# Shaping a minibinder against an AbiEi antitoxin domain protein

Our target is the transcriptional regulator AbiEi antitoxin N-terminal domain-containing protein from Pseudomonadota.

Target sequence: MNTEATYKQKVLQMASKTGIVRVSDLSERGITRATISRLVSENKLEKLASGLYCLPETEFSEKESLVIIASRVPQSVFCLLTALHIHDLTTQLPRKVWIAMPKGSHAPKMDYPPLKMVQYSDEAFSEGIETIESDNIKLRVYNHAKTIADCFKHRNKIGLDVTIEALKEAYTKNKVTVDELWHYAKICRVANVMRPYIEAIQ

Starting binder: QRRERAFEQIKLLWEHIEEEGDRGPPLYALLNVALRAARGNPELEALARELIKNADNPDRFREIIEEFLAVLRQ

Predicted structure:
Amino acid sequence: MNTEATYKQKVLQMASKTGIVRVSDLSERGITRATISRLVSENKLEKLASGLYCLPETEFSEKESLVIIASRVPQSVFCLLTALHIHDLTTQLPRKVWIAMPKGSHAPKMDYPPLKMVQYSDEAFSEGIETIESDNIKLRVYNHAKTIADCFKHRNKIGLDVTIEALKEAYTKNKVTVDELWHYAKICRVANVMRPYIEAIQ
Amino acid sequence: QRRERAFEQIKLLWEHIEEEGDRGPPLYALLNVALRAARGNPELEALARELIKNADNPDRFREIIEEFLAVLRQ
């Protein structure tokens, strides 16, 4: 005796072992896409890809994402919201991974995870790059002061409030000096924009 | 059982990738699981790096994933 509730229970049981379930495996059991759609609308499954579903909160951490991106796009540098998060200068979780590339670079040949690319030229790209190691892979990220200057440059996308909070946090925790802030403000051509904020924290 | 769960996740994702040819989110999920499962085990870490390096080489990737799964189950 097969009911909608019985089919829903079967799907969730199959998904519980790994957090992932394939539509092809469900079809072999006579379970329809309509059952899957109802579970998604009830927030009991999420679509991972065509024909592939997962339980909510099946975990994919940011750290592994950064390692994969750094390995596949070795010329990139983590920047802006991603760099703020790496440096613990924001509580916001970026929904895309922000990377910087040299001006004229081709877009990376990655369909996933979602990337947001900016291009910098000359010193705006090359200055302030740090290397951190994770899982024996070198992650390239702009240092605290360069990241803050970049955020002021892109304040319309990043948010001025997020940028000011990051500046205050970095300064009060001795992660940046005023000299570093001026240095990167000049490189990023945001000295006039940053001036009132740099003066206010002193 | 963290390793056993990772083994089943990778196997399921890999079967999906081979059957459907979807190298987007399923491949990314597989690499993510492999990195997490490999942490703290030098042999698995080396294989996980080889998986990432060879993500665009299907024949080589298949060889590495089979070795990864074999080591993971030990």

Every structure and outcome we discuss is a computed prediction, not a laboratory measurement.

## Step 1: R5S/P25K

In the binder, Arg5 hydrogen-bonds to the backbone of target Lys17 and Thr18, while Pro25 rests against target Leu48 and Tyr112. The predicted effect of R5S/P25K on binding is unfavorable. Lys25 adds a salt bridge to target Glu46, but the short Ser5 loses the backbone bonds, which may outweigh that gain. The starting design remains the current lead.

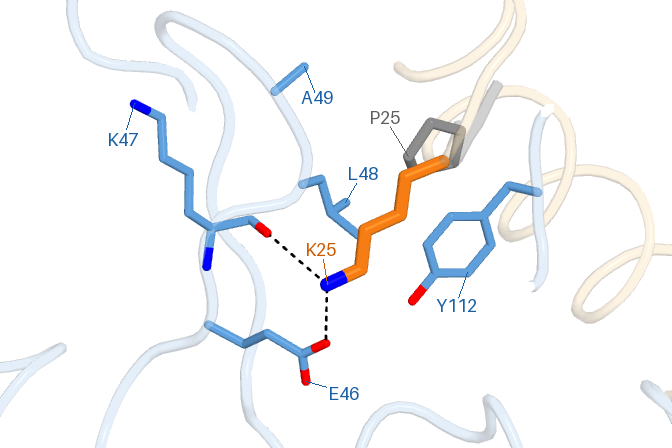
P25K, with the old side chain gray, the new one orange, and target Glu46, Lys47, Leu48 and Tyr112 blue. Throughout, dashed lines are the polar contacts of just the one model drawn; the text follows the consensus of the predictions, so the two can differ.

## Step 2: P25R/Y28H

Pro25 changes again, now with Tyr28, which hydrogen-bonds to target Ser65 amid Ile68, Tyr112 and Pro113. Predicted binding improves, and this becomes the current lead. His28 keeps those contacts with a smaller ring, and Arg25 adds a salt bridge to target Glu46. Either mutation could be responsible.

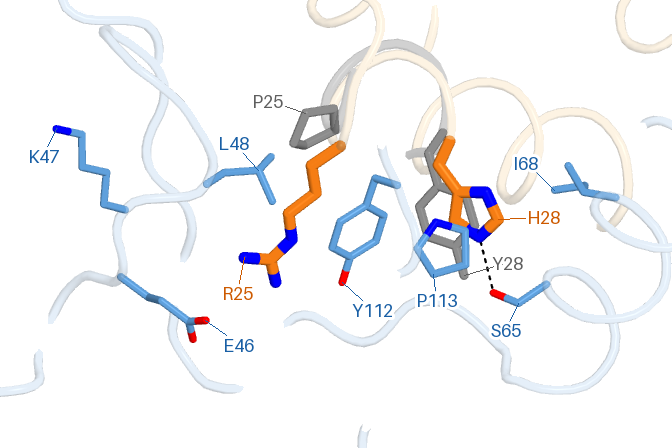
P25R/Y28H beside target Glu46, Leu48, Ser65 and Tyr112.

## Step 3: E8N/H28L

Glu8 only grazes target Thr18, while His28 holds the bond to target Ser65. Carrying E8N/H28L, the design is expected to bind more weakly than the current lead. Asn8 stays peripheral. Leu28 keeps its nonpolar neighbors but cannot hydrogen-bond, a plausible cost, and Arg25's salt bridge also disappears.

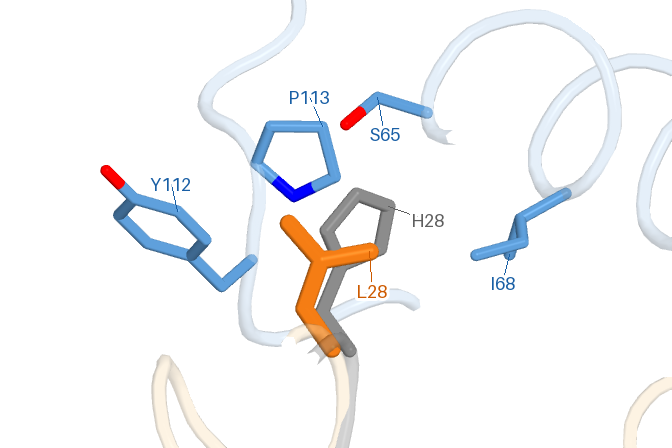
H28L among target Ser65, Ile68, Tyr112 and Pro113.

## Step 4: L12Y/H28W

Leu12, in the binder's first helix, lies against target Ile20 and Arg22; it changes alongside His28. The computed effect is strongly unfavorable. Tyr12 bonds to target Asp25, and Trp28 keeps target Ser65 but leaves Ile68. Meanwhile binder Arg5 loses its grip, suggesting that the larger rings disturb how the helices sit.

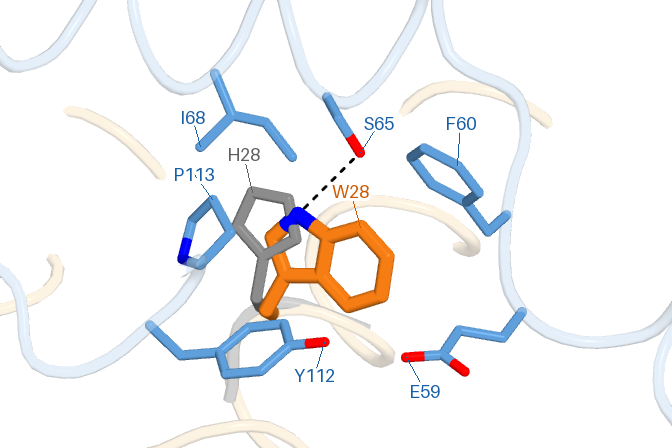
H28W with target Phe60, Ser65, Ile68 and Tyr112.

## Step 5: L12M/G24F

Now Leu12 changes with Gly24, a loop residue that skims target Asp111 and Tyr112. Modelled binding deteriorates sharply. Met12 trades target Arg22 for Thr18, and Phe24 meets target Asp111. A carboxylate is a poor partner for a greasy ring, and the loop may need glycine's flexibility.

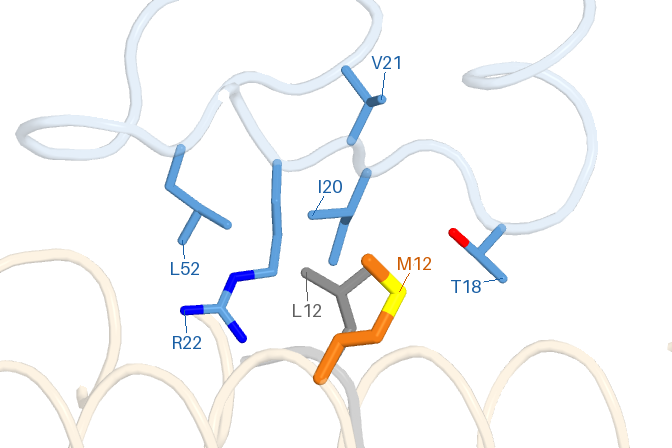
L12M near target Thr18, Ile20 and Arg22.

## Step 6: L12F/N32P

Leu12 is next paired with Asn32, which touches target Phe60 and hydrogen-bonds to Ser65 and the Ser61 backbone. We expect a far weaker binder. Neither new residue can be placed reliably, so contacts tell us little, but proline probably disrupts the binder's second helix.

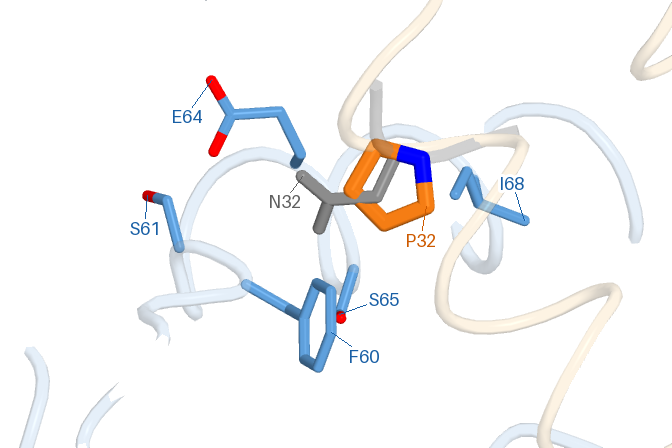
N32P with target Phe60, Ser61 and Ser65.

## Step 7: E19G/L35H

Glu19 forms a salt bridge with target Arg22, and Leu35 covers target Glu64, Val67 and Ile68. The predicted effect is unfavorable. Gly19 gives up the bridge, and the more polar His35 loses target Ile68. Either the missing charge or the poorer hydrophobic fit could explain it.

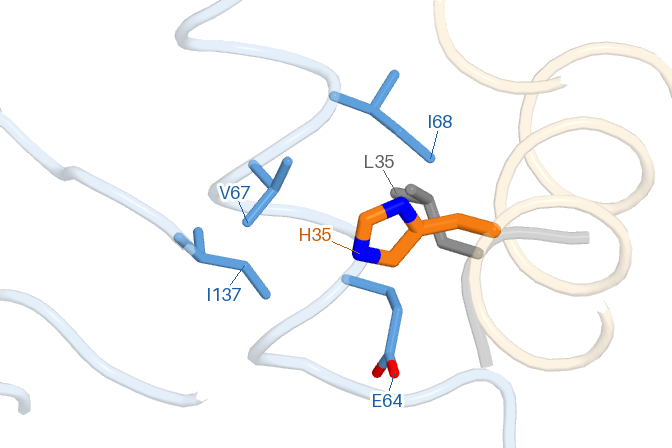
L35H facing target Glu64, Val67 and Ile68.

## Step 8: R5N/L31V

We return to Arg5 and its backbone bonds, together with Leu31, which leans on target Ile68. Computed binding falls steeply. Val31 keeps that contact, but Asn5 scarcely reaches the target. The lost bonds likely matter, and valine's poor fit to helices may add to the damage.

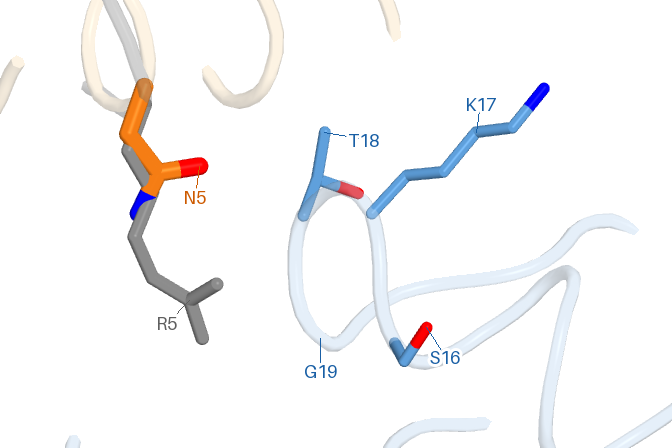
R5N beside target Lys17 and Thr18.

## Step 9: R5G/R39Q

Arg5 now changes with Arg39, a loop residue that pairs with target Glu64 and Asp135, though near the like-charged Lys63. This design is predicted to bind more weakly than the current lead. Gly5 has no lasting contact and Gln39 merely brushes target Glu64, so two polar anchors appear to be gone.

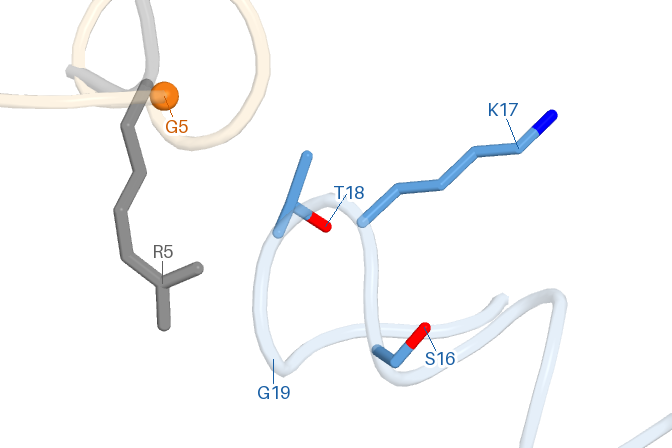
R5G beside target Lys17 and Thr18.

## Step 10: R25K/H28I

Recall that Arg25 bridges to target Glu46 and His28 bonds to target Ser65. The modelled effect of replacing both is unfavorable. Lys25 and Ile28 keep the nonpolar contacts but lose those polar links, which suggests that covering this surface is not enough.

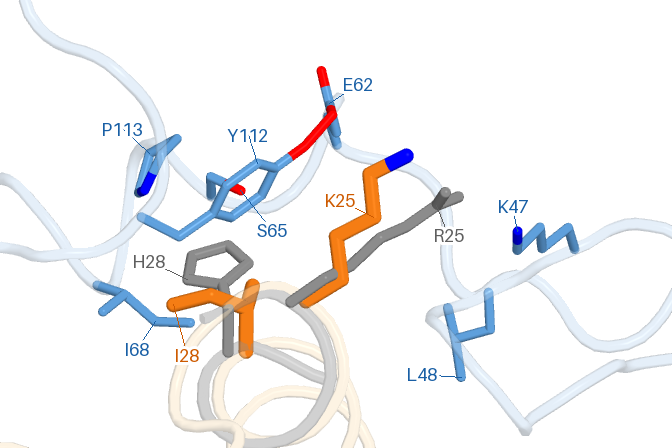
R25K/H28I with target Leu48, Ser65, Ile68 and Tyr112.

## Step 11: E15Y/G24Y

Glu15 also forms a salt bridge with target Arg22, while Gly24 sits at the interface's edge. Predicted binding deteriorates greatly. Tyr15 cannot replace the charge pair, and Tyr24 lies against target Asp111, much as phenylalanine did. Both may contribute.

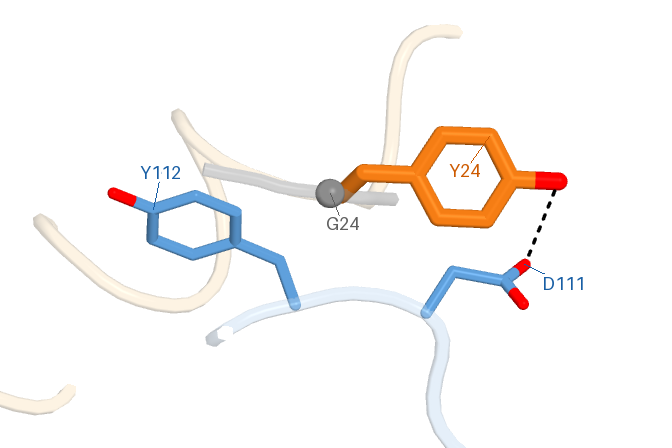
G24Y next to target Asp111 and Tyr112.

## Step 12: N32H/L35K

Asn32 bonds to target Ser61 and Ser65; one turn along, Leu35 covers target Val67 and Ile68. With N32H/L35K, expected binding is much weaker. His32 makes contact without those hydrogen bonds, and Lys35 turns toward target Asp135, probably because its charge suits the hydrophobic patch poorly.

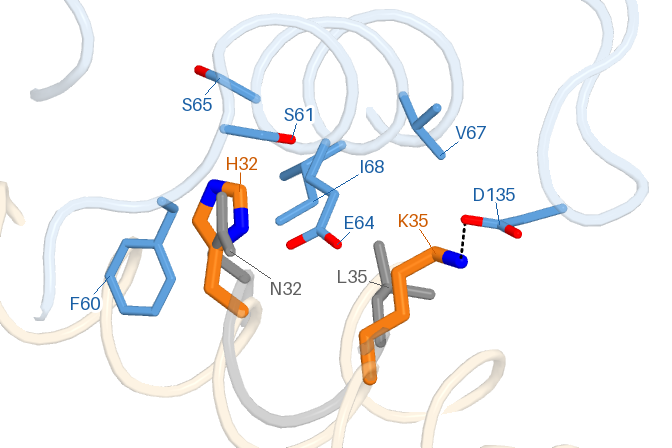
N32H/L35K with target Phe60, Ser65, Val67, Ile68 and Asp135.

## Step 13: L12I/N32Q

Again we take Leu12, against target Ile20 and Arg22, and Asn32, beside target Phe60. The predicted effect is favorable, and both mutations join the current lead. Ile12 adds target Thr18. Gln32 bonds to the backbone of target Phe60 and Ser61, letting go of Ser65. Its longer reach may help, as may isoleucine's shape. Notice that binder Arg25 loses its salt bridge, so that link seems dispensable.

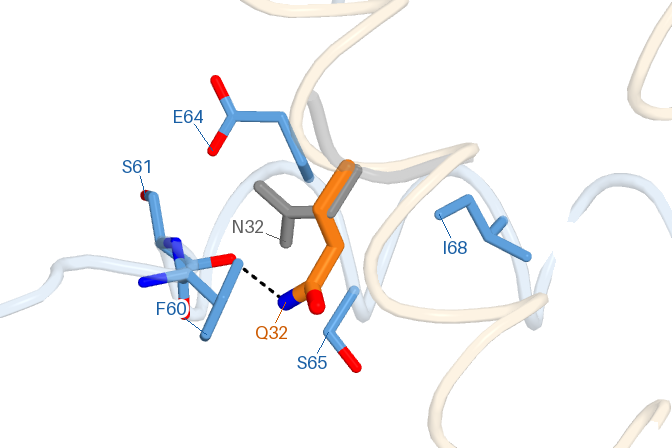
N32Q with target Phe60, Ser61 and Glu64.

## Step 14: D22E/L31M

Asp22, in a loop, grazes target Ala49, and Leu31 touches target Ile68. Modelled binding remains comparable, so the current lead stays. Glu22 is still marginal and Met31 keeps the hydrophobic contact, apparently an even exchange.

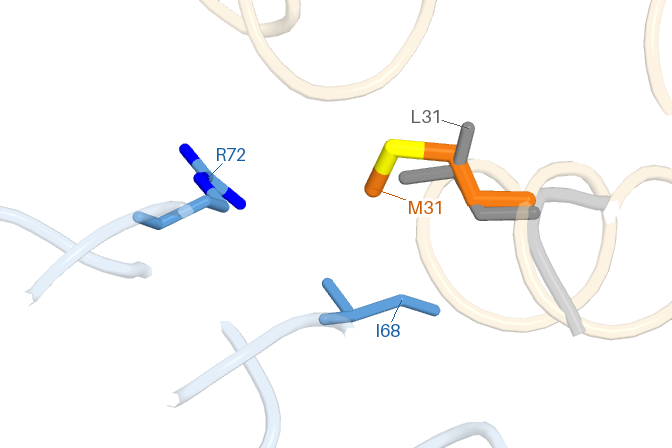
L31M near target Ile68 and Arg72.

## Step 15: Q1S/V71I

Neither Gln1 nor Val71, near the binder's two ends, steadily touches the target. The variant is predicted to bind about as well as the current lead, and is not kept. Ser1 and Ile71 also stay off the interface, which likely explains it.

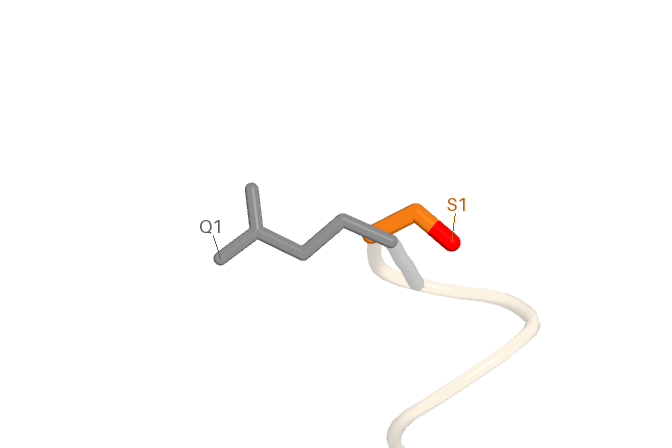
Q1S, with no target residue close enough to draw.

## Step 16: E8L/R39H

Glu8 now rests on target Thr18, and Arg39 bridges target Glu64 and Asp135. The computed effect is essentially neutral, leaving the current lead in place. Leu8 adds target Lys17, and His39 hydrogen-bonds to target Asp135, perhaps offsetting the lost salt bridges.

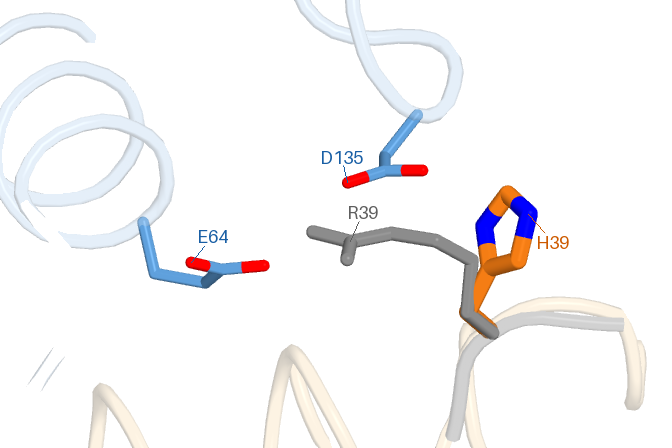
R39H with target Glu64 and Asp135.

## Step 17: R5K/H28R

Arg5 holds the target backbone, and His28 sits between target Ser65, Ile68, Tyr112 and Pro113. Predicted binding worsens markedly. Lys5 touches target Thr18 without the hydrogen bonds, and Arg28 keeps only target Tyr112. Charge alone seems no substitute for Arg5's forked hydrogen-bond donor, and a long, flexible chain probably fits position 28 poorly.

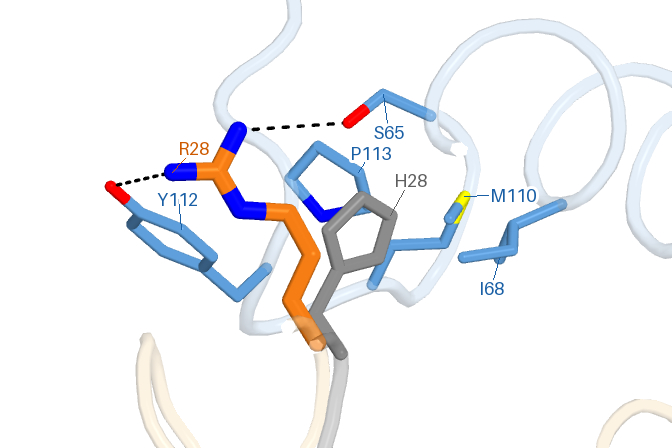
H28R among target Ser65, Ile68, Tyr112 and Pro113.

## Step 18: G24Y/I52Y

Gly24 skims target Asp111, while Ile52, in the third helix, meets target Ile68 and Arg72. We expect a much weaker binder than the current lead. The pose shifts: Tyr24 reaches target Pro94 and Arg95, Tyr52 leaves its patch, and His28 loses target Ser65. The original arrangement may lack room for the added bulk.

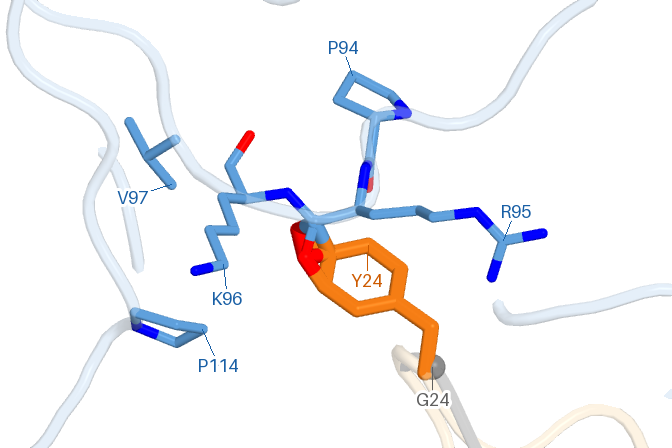
G24Y near target Pro94 and Arg95, with the old binder laid onto the new pose.

## What this target wants

The best design comes from step 13 and carries L12I/P25R/Y28H/N32Q. It is predicted to bind far better than the start, with a confidently modelled interface.

Final binder: QRRERAFEQIKILWEHIEEEGDRGRPLHALLQVALRAARGNPELEALARELIKNADNPDRFREIIEEFLAVLRQ

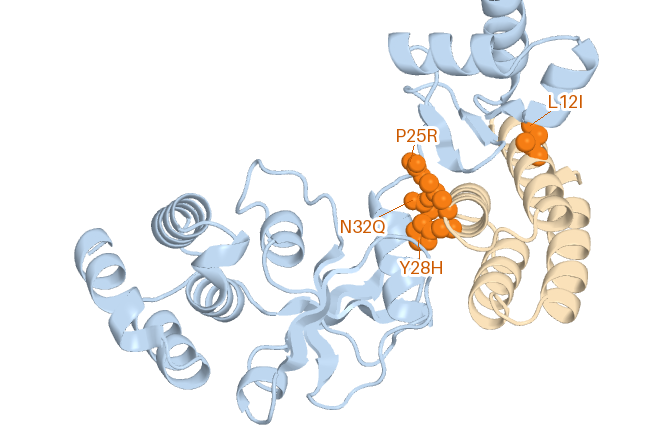
The final complex, with the target pale blue, the binder pale orange and the mutated side chains as orange spheres.

Because mutations came in pairs, each preference is an inference. On the binder's first helix, the predictions favor Arg5 against the target's Lys17 and Thr18 backbone, a branched aliphatic residue at 12 against target Ile20, and glutamates at 15 and 19 around target Arg22.

On the second helix, they favor arginine at 25 along target Leu48 and Tyr112, a compact hydrogen-bonding ring at 28 for target Ser65, and an amide at 32 that reaches the target backbone. Hydrophobic residues at 31, 35 and 52 surround target Ile68. Nearby, binder Asp56 pairs with target Arg72, and position 39 offers target Asp135 a polar partner.

The predictions disfavor replacing Arg5, aromatic rings at 12, 24 or 52, aliphatic or oversized residues at 28, proline or histidine at 32, and polar residues at 35.